# Designing a helical minibinder against the FHA domain protein FhaB

The target was FhaB, an FHA domain-containing protein from Blastopirellula, and the sequence used may cover only one domain of it. The binder was a helical miniprotein of 70 residues.

Target sequence: MIATNKQFTLTAAASRKAHVLRLEVIGGELDSQEMSLALPARIGRGDSASLQLKHPLVAEEHCDILVRGDEILVRDLGSENGTFVNRDRIDLAQWAPGQLLTIGDVTFRAIVD

Starting binder sequence: MSLEEIVEKLSKEEFKELLEELVKAMKENGLPEEYVEQRGFILKRYIDRGGKKIFVKNFEYLMSYIKKRQ

In silico complex, binder last:
């Protein structure tokens, strides 16, 4: 969520405290690598994504990762392949530590902390 | 042959056979067990509940990726 964009709401602004989510990549060339993702974030293949995944099965704007209180939420943005938390295809769901997030052909695990 | 033509020509059983082939190939090429299980479950869902075009796209991508590494 970008502060310079008129589309953001006061609720989004209230949740803008720095929050960094640690992720582990499962599979692919970066298998087992850890990364940090500043939240809120948008994941997608497009150039405007906070985390850009240049994989053909990832939508241009695939999903948002949001913070609500102490919870991490994932919201699918109408992706063709869907967004999955563990085995569940979701529209909006909590992403808890240790759970898998699958986006097209890319899978992440949320790391505790 | 177009993606729609491929989807129209294959039976549900043929899609299941393709999924088994892909899962076997992923295992044989050392992809992580958690990844293989997740992809297998998700792709089977496309066969069972609609999304066979999405299945074909995934199958072609992953098989091509795997074959390039053989």
């Amino acid at each position: 969520m970008i502060a310079t964009n008129k589309q953001f709401t006061l609720t989004a602004a209230a949740s803008r405290k720095a929050h960094v989510l640690r992720l582990e990549v499962i599979g692919g060339e970066l298998d087992s690598q850890e990364m940090s993702l500043a939240l809120p974030a948008r994941i997608g293949r497009g150039d405007s994504a906070s985390l850009q995944l240049k994989h053909p099965l990832v939508a241009e704007e695939h999903c948002d990762i949001l913070v609500r209180g102490d919870e991490i939420l994932v919201r699918d943005l109408g992706s063709e392949n869907g967004t999955f938390v563990n085995r569940d295809r979701i529209d909006l769901a909590q992403w808890a530590p240790g759970q898998l997030l699958t986006i097209g052909d890319v899978t992440f695990r949320a790391i505790v902390d | 042959m177009s993606l729609e033509e491929i989807v129209e020509k294959l039976s549900k059983e043929e899609f299941k056979e393709l999924l088994e082939e892909l899962v076997k190939a992923m295992k044989e090429n050392g992809l992580p067990e958690e990844y293989v299980e997740q992809r297998g479950f998700i792709l089977k869902r496309y066969i069972d509940r609609g999304g066979k075009k999405i299945f074909v796209k995934n199958f072609e991508y992953l098989m091509s990726y795997i074959k390039k590494r053989q």

The site spanned both strands and loops of the target. Its strands supplied I26, L100, T102 and R109. The nearby loops supplied the nonpolar P56, L57 and F84, the polar N81 and N86, the acidic E80 and D105, and the basic R87 and R89. The starting binder met this surface mainly through its third and fourth helices.

Nothing was tested in an assay, so every structure and every effect on binding described here is a model's prediction. A script chose the edits, and each trial was built on and compared with the baseline, meaning the best design up to that point. Edit positions always refer to the binder.

## The N81 loop, F84 and the P56 loop

Trial 1 made two edits, Y to L at position 46 and Y to K at position 61, and the predicted verdict was strongly destabilizing for binding. In the baseline, binder Y46 on helix 3 hydrogen-bonded to the backbone of target N81. Binder Y61 on helix 4 lay against target P56, L57 and D105 and hydrogen-bonded to D105. Leucine has no side-chain group for the first bond, and lysine brings a charge to a partly nonpolar patch. The variant could not be placed on the target with confidence, and the loss could not be assigned to either edit.

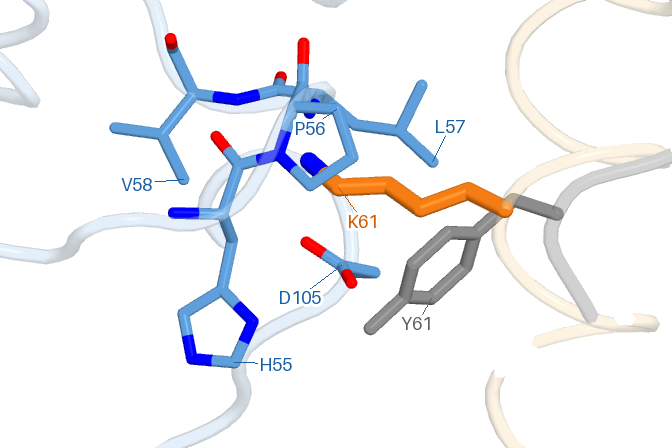
Y to K at position 61, laid onto the earlier design's pose near target P56, L57 and D105, with the old side chain in gray, the new one in orange and target residues in blue. Only one of the repeated predictions is pictured each time, with dashes for its possible hydrogen bonds; the discussion ignores those that don't recur across predictions.

Under trial 2's edit, Y to R at position 46, predicted binding to the target was much worse. No reliable pose emerged to show what had become of the bond to the target's N81 backbone. Arginine can donate hydrogen bonds, but it is flexible and charged. Since the leucine variant had also fared badly, the position probably benefits from a rigid ring that holds a hydroxyl in place.

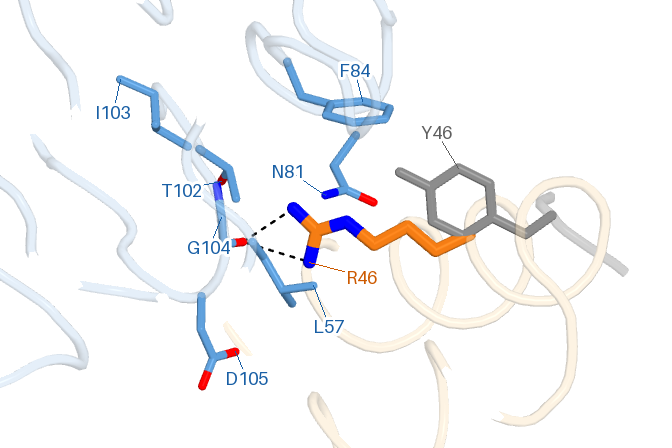
Y to R at position 46, with target L57, N81, F84 and T102.

In trial 3, I to F at position 42 lowered predicted binding. Binder I42, in the middle of helix 3's contact face, rested on target F84 and T102. Phenylalanine is also hydrophobic, but larger and flatter, and it may not have fitted the space the branched isoleucine filled. The variant's placement was too uncertain to confirm a clash.

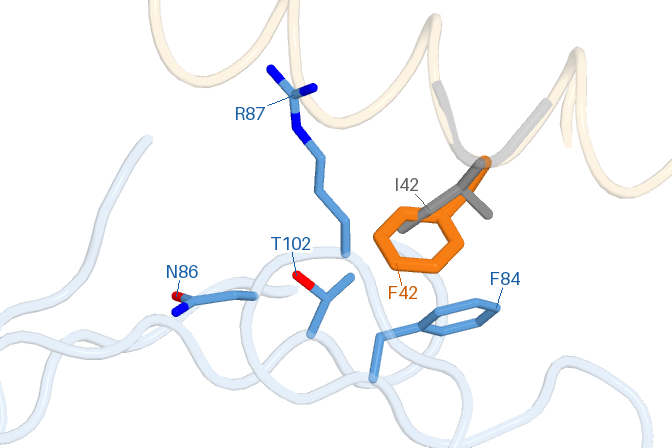
I to F at position 42, laid onto the earlier design's pose beside target F84, N86, R87 and T102.

The predicted binding outcome for trial 4, Y to V at position 61, was a large gain over the baseline. Valine kept the packing against target P56, L57 and D105 while giving up the tyrosine's hydrogen bond to D105. Binder Y65, one helical turn along, now packed against D105 and hydrogen-bonded to it, and binder Y35 gained contact with target G28.

A plausible reading is that a compact side chain covered the nonpolar patch well enough while leaving room for Y65 to reach the aspartate. Removing a hydrogen bond need not be costly when a neighbour can take it over. The design with V61 became the baseline.

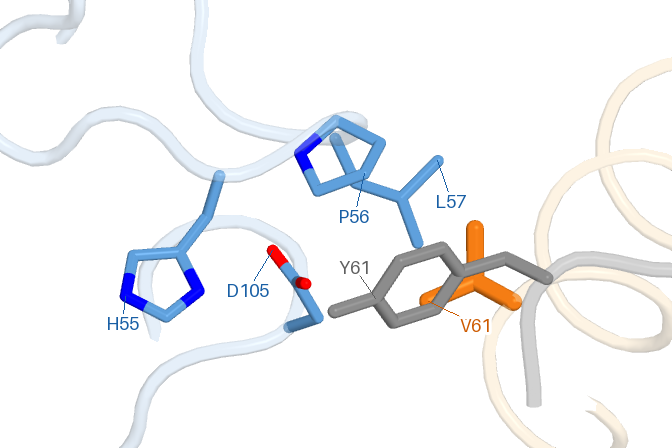
Y to V at position 61, with target H55, P56, L57 and D105.

## Around D105 and T102

Trial 5 changed Y to F at position 35, an edit predicted to be strongly destabilizing for binding. Binder Y35 on helix 3 lay over target I26, G27 and G28 and hydrogen-bonded to the backbone of D105. Phenylalanine keeps the ring and lacks only the hydroxyl, yet the variant had no dependable pose. This suggested that the backbone bond was an important anchor, and that the ring alone was not enough.

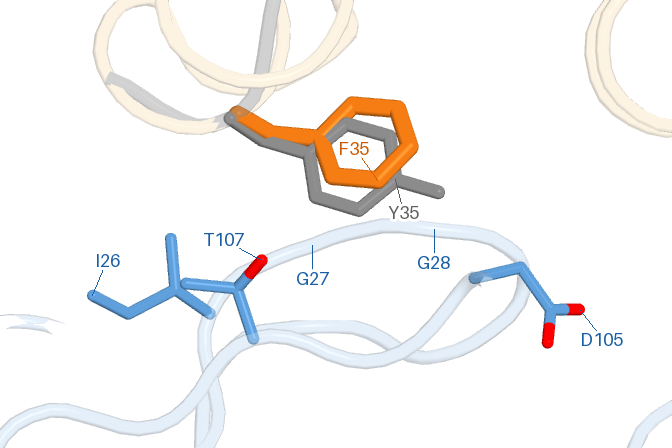
Y to F at position 35, laid onto the earlier design's pose near target I26, G27, G28 and D105.

Under I to F at position 42, tried again in trial 6 on the V61 baseline, predicted binding was much worse. Isoleucine had still been packed against target F84 and T102, and the phenylalanine variant again could not be positioned reliably. A loss on two backgrounds strengthened the inference that this spot has little room for an aromatic ring.

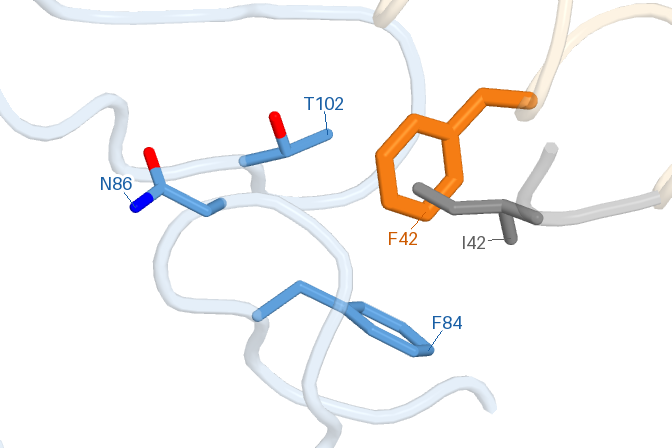
I to F at position 42, with target F84, N86 and T102.

In trial 7, I to V at position 54 together with Y to K at position 65 sharply lowered predicted binding. Both sit on helix 4, where binder I54 touched target E80 and N81, and binder Y65 lay against target G28, E29 and D105 while hydrogen-bonding to D105. Valine shortened one side chain by a carbon, and lysine replaced the other's ring with a flexible charged chain. The resulting pose was uncertain, and this trial alone could not separate the two effects.

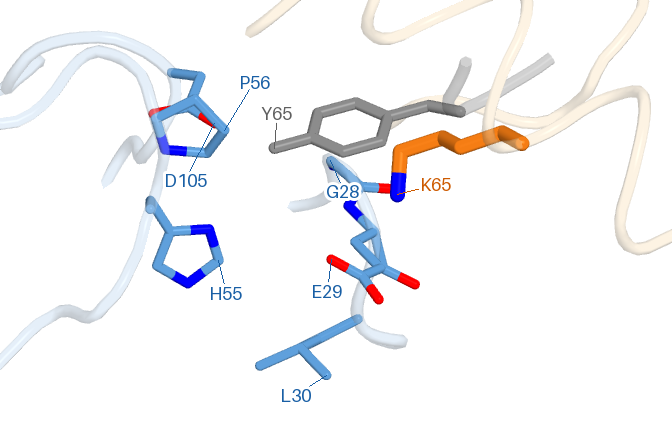
Y to K at position 65, laid onto the earlier design's pose near target G28, E29, H55 and D105.

For trial 8, Y to D at position 35, the predicted outcome against the baseline was a large loss of binding, with no trustworthy pose. Aspartate is too short to reproduce the tyrosine's cover of target I26, G27 and G28, and it brings a negative charge toward target D105. Like phenylalanine, it lacks a hydroxyl to offer the D105 backbone. Together, the two variants pointed to a need for the whole tyrosine side chain.

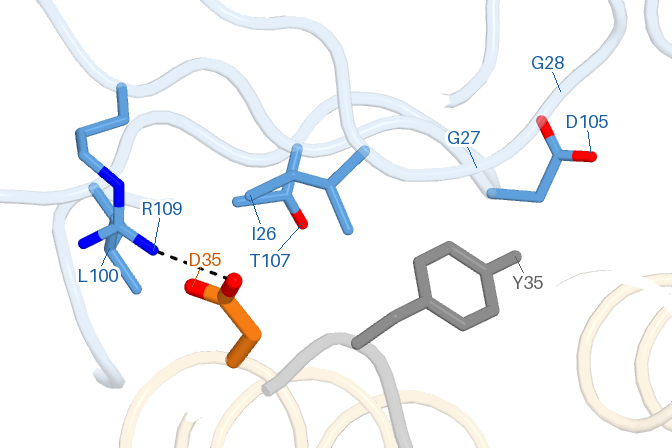
Y to D at position 35, with target I26, G27, G28, D105 and T107.

## The rim at G28, R87 and R109

Trial 9 changed L to I at position 31, and the predicted verdict was destabilizing for binding. Binder L31, in the loop before helix 3, only grazed target G28, and isoleucine made no consistent contact with the target. Elsewhere, binder Y35 lost G28 and gained T107, binder Q38 gained packing on N86, and binder R45 came away from F84 and R89. Branching next to the backbone may have altered the loop and shifted the helix that follows, although the slight direct contact explained little.

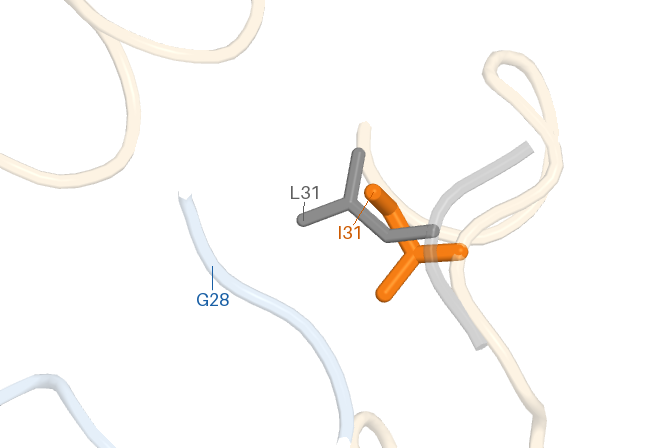
L to I at position 31, with target G28.

Under trial 10's edit, F to I at position 41, predicted binding was worse. Both side chains packed against target R87 from helix 3, but an aromatic face can interact favorably with arginine's positive charge in a way isoleucine cannot. That difference may account for the loss. Binder R69 also lost a salt bridge with target D31. Binder R45 moved out of close range of the like charge on target R89, which evidently did not compensate.

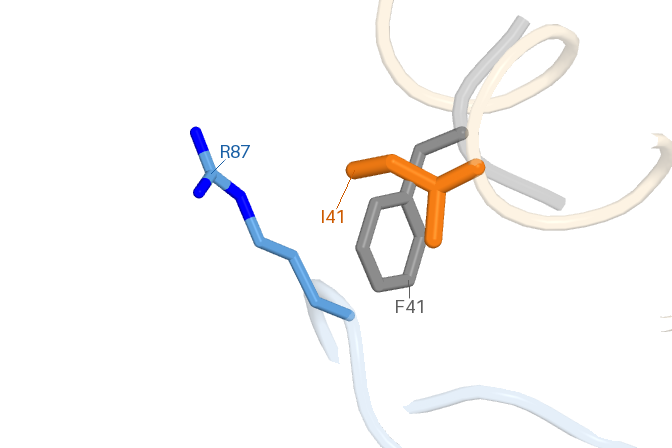
F to I at position 41, with target R87.

In trial 11, E to Q at position 34 combined with R to T at position 69 greatly lowered predicted binding. Binder E34, early in helix 3, had packed on target L100 and formed a salt bridge with R109. Binder R69, at the end of helix 4, had formed a salt bridge with target D31 and a hydrogen bond to the G28 backbone. Both edits removed a charge that complemented the target, and no convincing pose remained. Either or both could have been responsible.

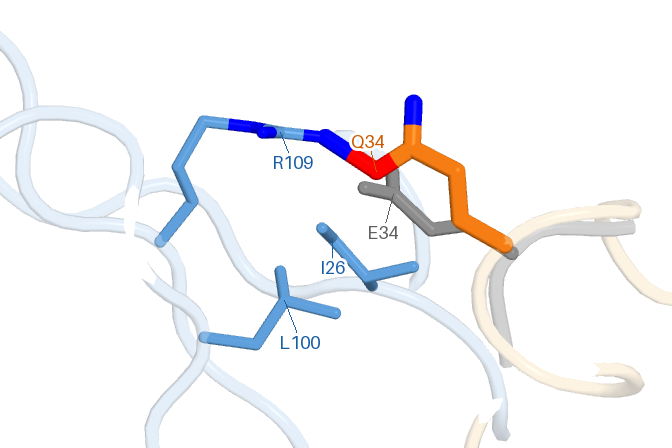
E to Q at position 34, with target I26, L100 and R109.

## Polar contacts at N86, G104 and D105

The predicted binding outcome for trial 12, Q to S at position 38, was a large loss relative to the baseline. From helix 3, binder Q38 hydrogen-bonded to both the backbone of target N86 and target T102. Serine kept only the bond to N86. Binder Y35 also lost its bond to the D105 backbone and its contact with G28, and binder R45 left target F84, although binder Y46 gained contact there. Glutamine's longer reach and two-sided amide probably bridged loop and strand in a way that held the helix in register.

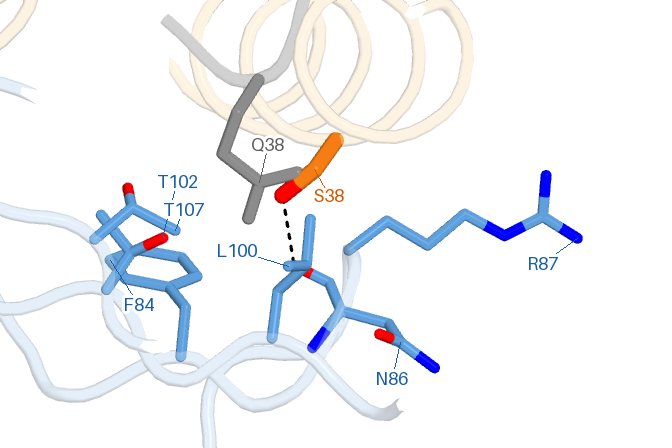
Q to S at position 38, with target F84, N86, L100 and T102.

Trial 13 paired R to S at position 39 with V to M at position 61, and the pair was predicted to be strongly destabilizing for binding. Binder R39 on helix 3 had hydrogen-bonded to the backbone of target G104, which serine may be too short to reach. Methionine put a longer side chain back against target P56, L57 and D105, where the compact valine had done well. Both explanations were plausible, but with two edits and no reliable placement, neither could be established.

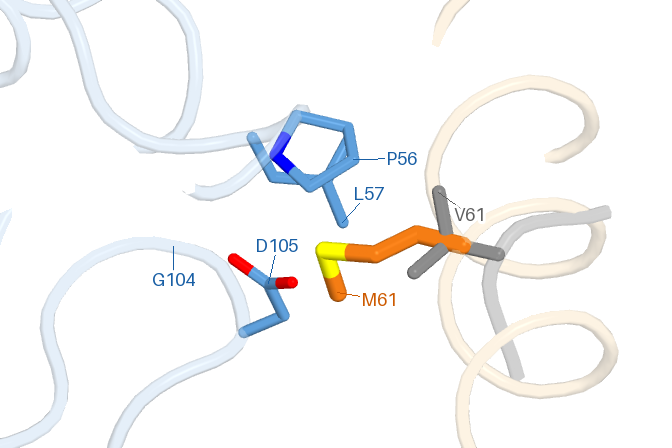
V to M at position 61, laid onto the earlier design's pose near target P56, L57, G104 and D105.

Under Y to K at position 65, made on its own in trial 14, predicted binding was much worse, and the pose was again uncertain. Lysine might seem a good match for the acidic target residues E29 and D105. The tyrosine, however, supplied broad packing across G28, E29 and D105 as well as its hydrogen bond, and charge apparently could not replace that. This edit was therefore enough to produce a loss like that of trial 7, leaving the effect of valine at position 54 unknown.

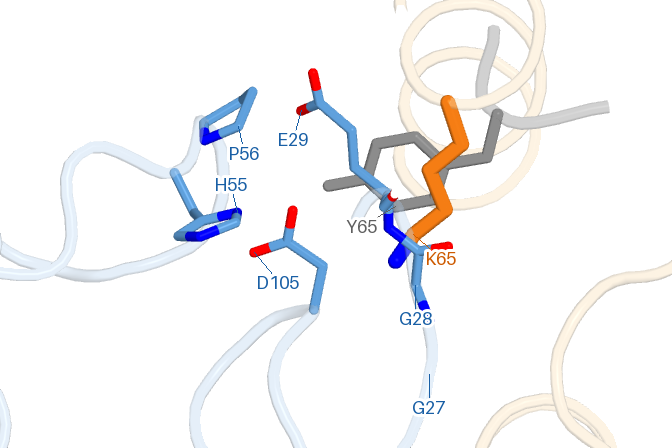
Y to K at position 65, laid onto the earlier design's pose near target G28, E29, H55 and D105.

In trial 15, Q to R at position 38 steeply lowered predicted binding and left the binder without a well-defined placement. Glutamine's amide can both donate and accept hydrogen bonds, which suited its partners, target T102 and the N86 backbone. Arginine is longer, only donates, and adds a positive charge near target R87. With the shorter serine also losing, the position appeared to need a polar group of about glutamine's size.

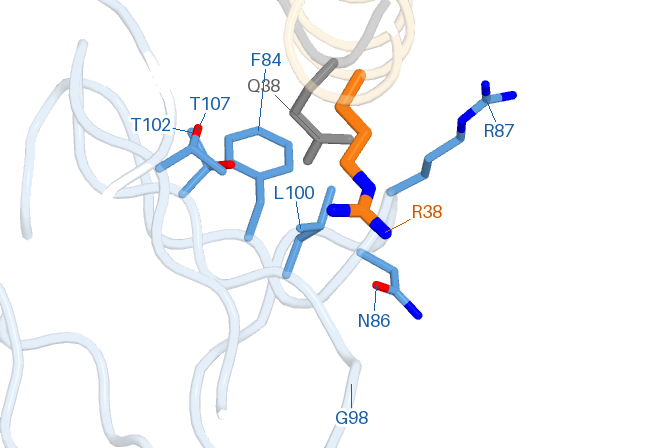
Q to R at position 38, laid onto the earlier design's pose near target N86, R87, L100 and T102.

## The R89 edge and the G104 and E29 loops

For trial 16, R to Y at position 45, the predicted binding outcome against the baseline was a gain. Binder R45 on helix 3 had packed against target F84 and R89, placing its positive charge close to that of R89. Tyrosine kept both contacts and removed the like-charge pairing, and its ring probably suited both the aromatic and the cationic neighbour. Binder Y46 also gained contact with F84, while binder R69 lost its salt bridge with target D31. Y45 joined V61 in the baseline.

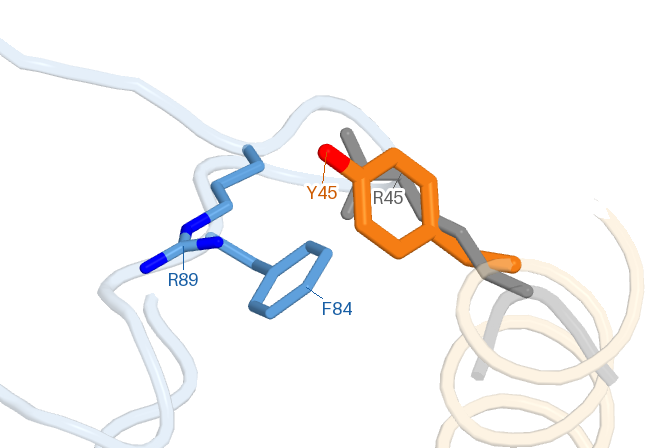
R to Y at position 45, with target F84 and R89.

Trial 17 changed L to F at position 31 and R to Q at position 39, and the predicted verdict was stabilizing for binding. Position 31 stayed at the fringe, brushing target E29 instead of G28. Glutamine at position 39 preserved the hydrogen bond to the target's G104 backbone, so that bond did not require a charged side chain. Binder Q38 gained packing on target L100, while binder Y46 lost F84 and binder Y65 lost G28. These small shifts did not clearly explain the gain, and neither edit could be credited alone. Both were carried into the baseline.

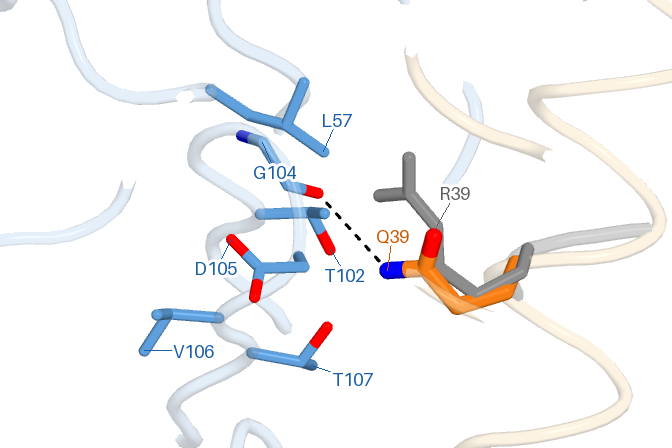
R to Q at position 39, with target T102, G104, D105 and V106.

Under Y to K at position 65, repeated in trial 18 on this newer baseline, predicted binding was worse. This time the contacts could be read: lysine packed on target D105 and formed a salt bridge with it, but lacked the tyrosine's contact with E29. Binder R69 traded its salt bridge with E29 for a hydrogen bond to the G28 backbone. Binder P32 gained target G27, while binder E34 lost I26 and binder Y35 lost G28. The new salt bridge apparently did not repay the loss of the ring and the rearrangement around it.

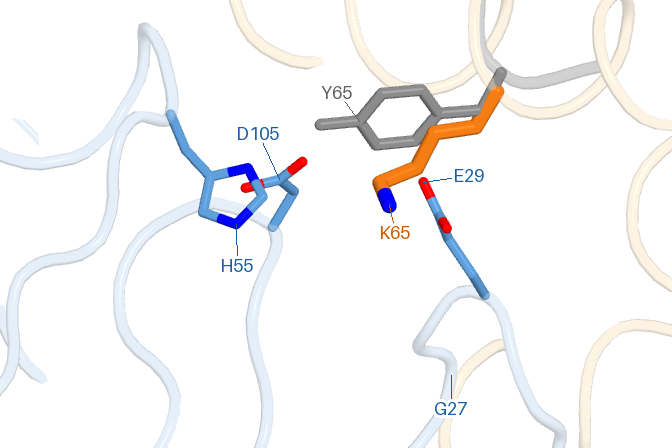
Y to K at position 65, with target G27, E29, H55 and D105.

In trial 19, Y to L at position 65 lowered predicted binding. Leucine kept the packing against target E29 but lost both the packing and the hydrogen bond at D105. A salt bridge to E29 passed from binder R69 to binder K68, and binder E34 and Y35 lost contact with target I26 and T107, respectively. Lysine had held only D105 and leucine only E29, which suggested that tyrosine's advantage lay in spanning the two. The baseline was retained.

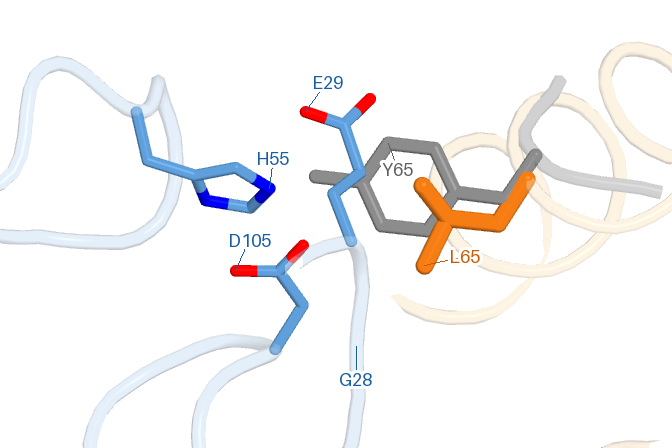
Y to L at position 65, with target G28, E29, H55 and D105.

## The assembled interface

The best design overall was the one from trial 17. It differed from the start by L to F at position 31, R to Q at position 39, R to Y at position 45 and Y to V at position 61. It was predicted to bind far better than the starting design, and its interface was modelled with confidence.

Final binder sequence: MSLEEIVEKLSKEEFKELLEELVKAMKENGFPEEYVEQQGFILKYYIDRGGKKIFVKNFEVLMSYIKKRQ

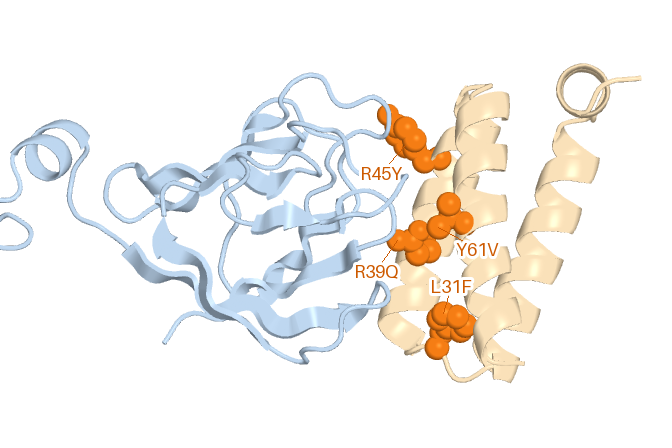
The whole final complex, with the target in pale blue, the binder in pale orange and the side chains that differ from the start shown as orange spheres.

## What FhaB wants from a binder

On helix 3, the predictions favored precise polar anchors around a snug nonpolar centre. These were tyrosine at position 35 for the target's D105 backbone, glutamine at 38 bridging N86 and T102, and tyrosine at 46 for the N81 backbone, with isoleucine at 42 against F84 and T102. Position 39 reached the G104 backbone with either arginine or glutamine. Facing the target's R87 and R89, aromatic side chains were preferred at positions 41 and 45.

On helix 4, the predictions favored a compact valine at position 61 against target P56 and L57, paired with a tyrosine at 65 spanning E29 and D105. The best design also kept binder N58 hydrogen-bonded to target N81, and salt bridges from binder E34, K57 and R69 to target R109, E80 and E29, respectively. None of those binder residues was varied alone, so their individual worth remained open.

The predictions argued against removing the hydroxyl at position 35, putting a ring at 42, shortening or lengthening the glutamine at 38, using isoleucine at 31, and placing a positive charge next to target R89. They also disfavored giving up the tyrosine at 46 or 65, even where, as at 65, the replacement offered a salt bridge.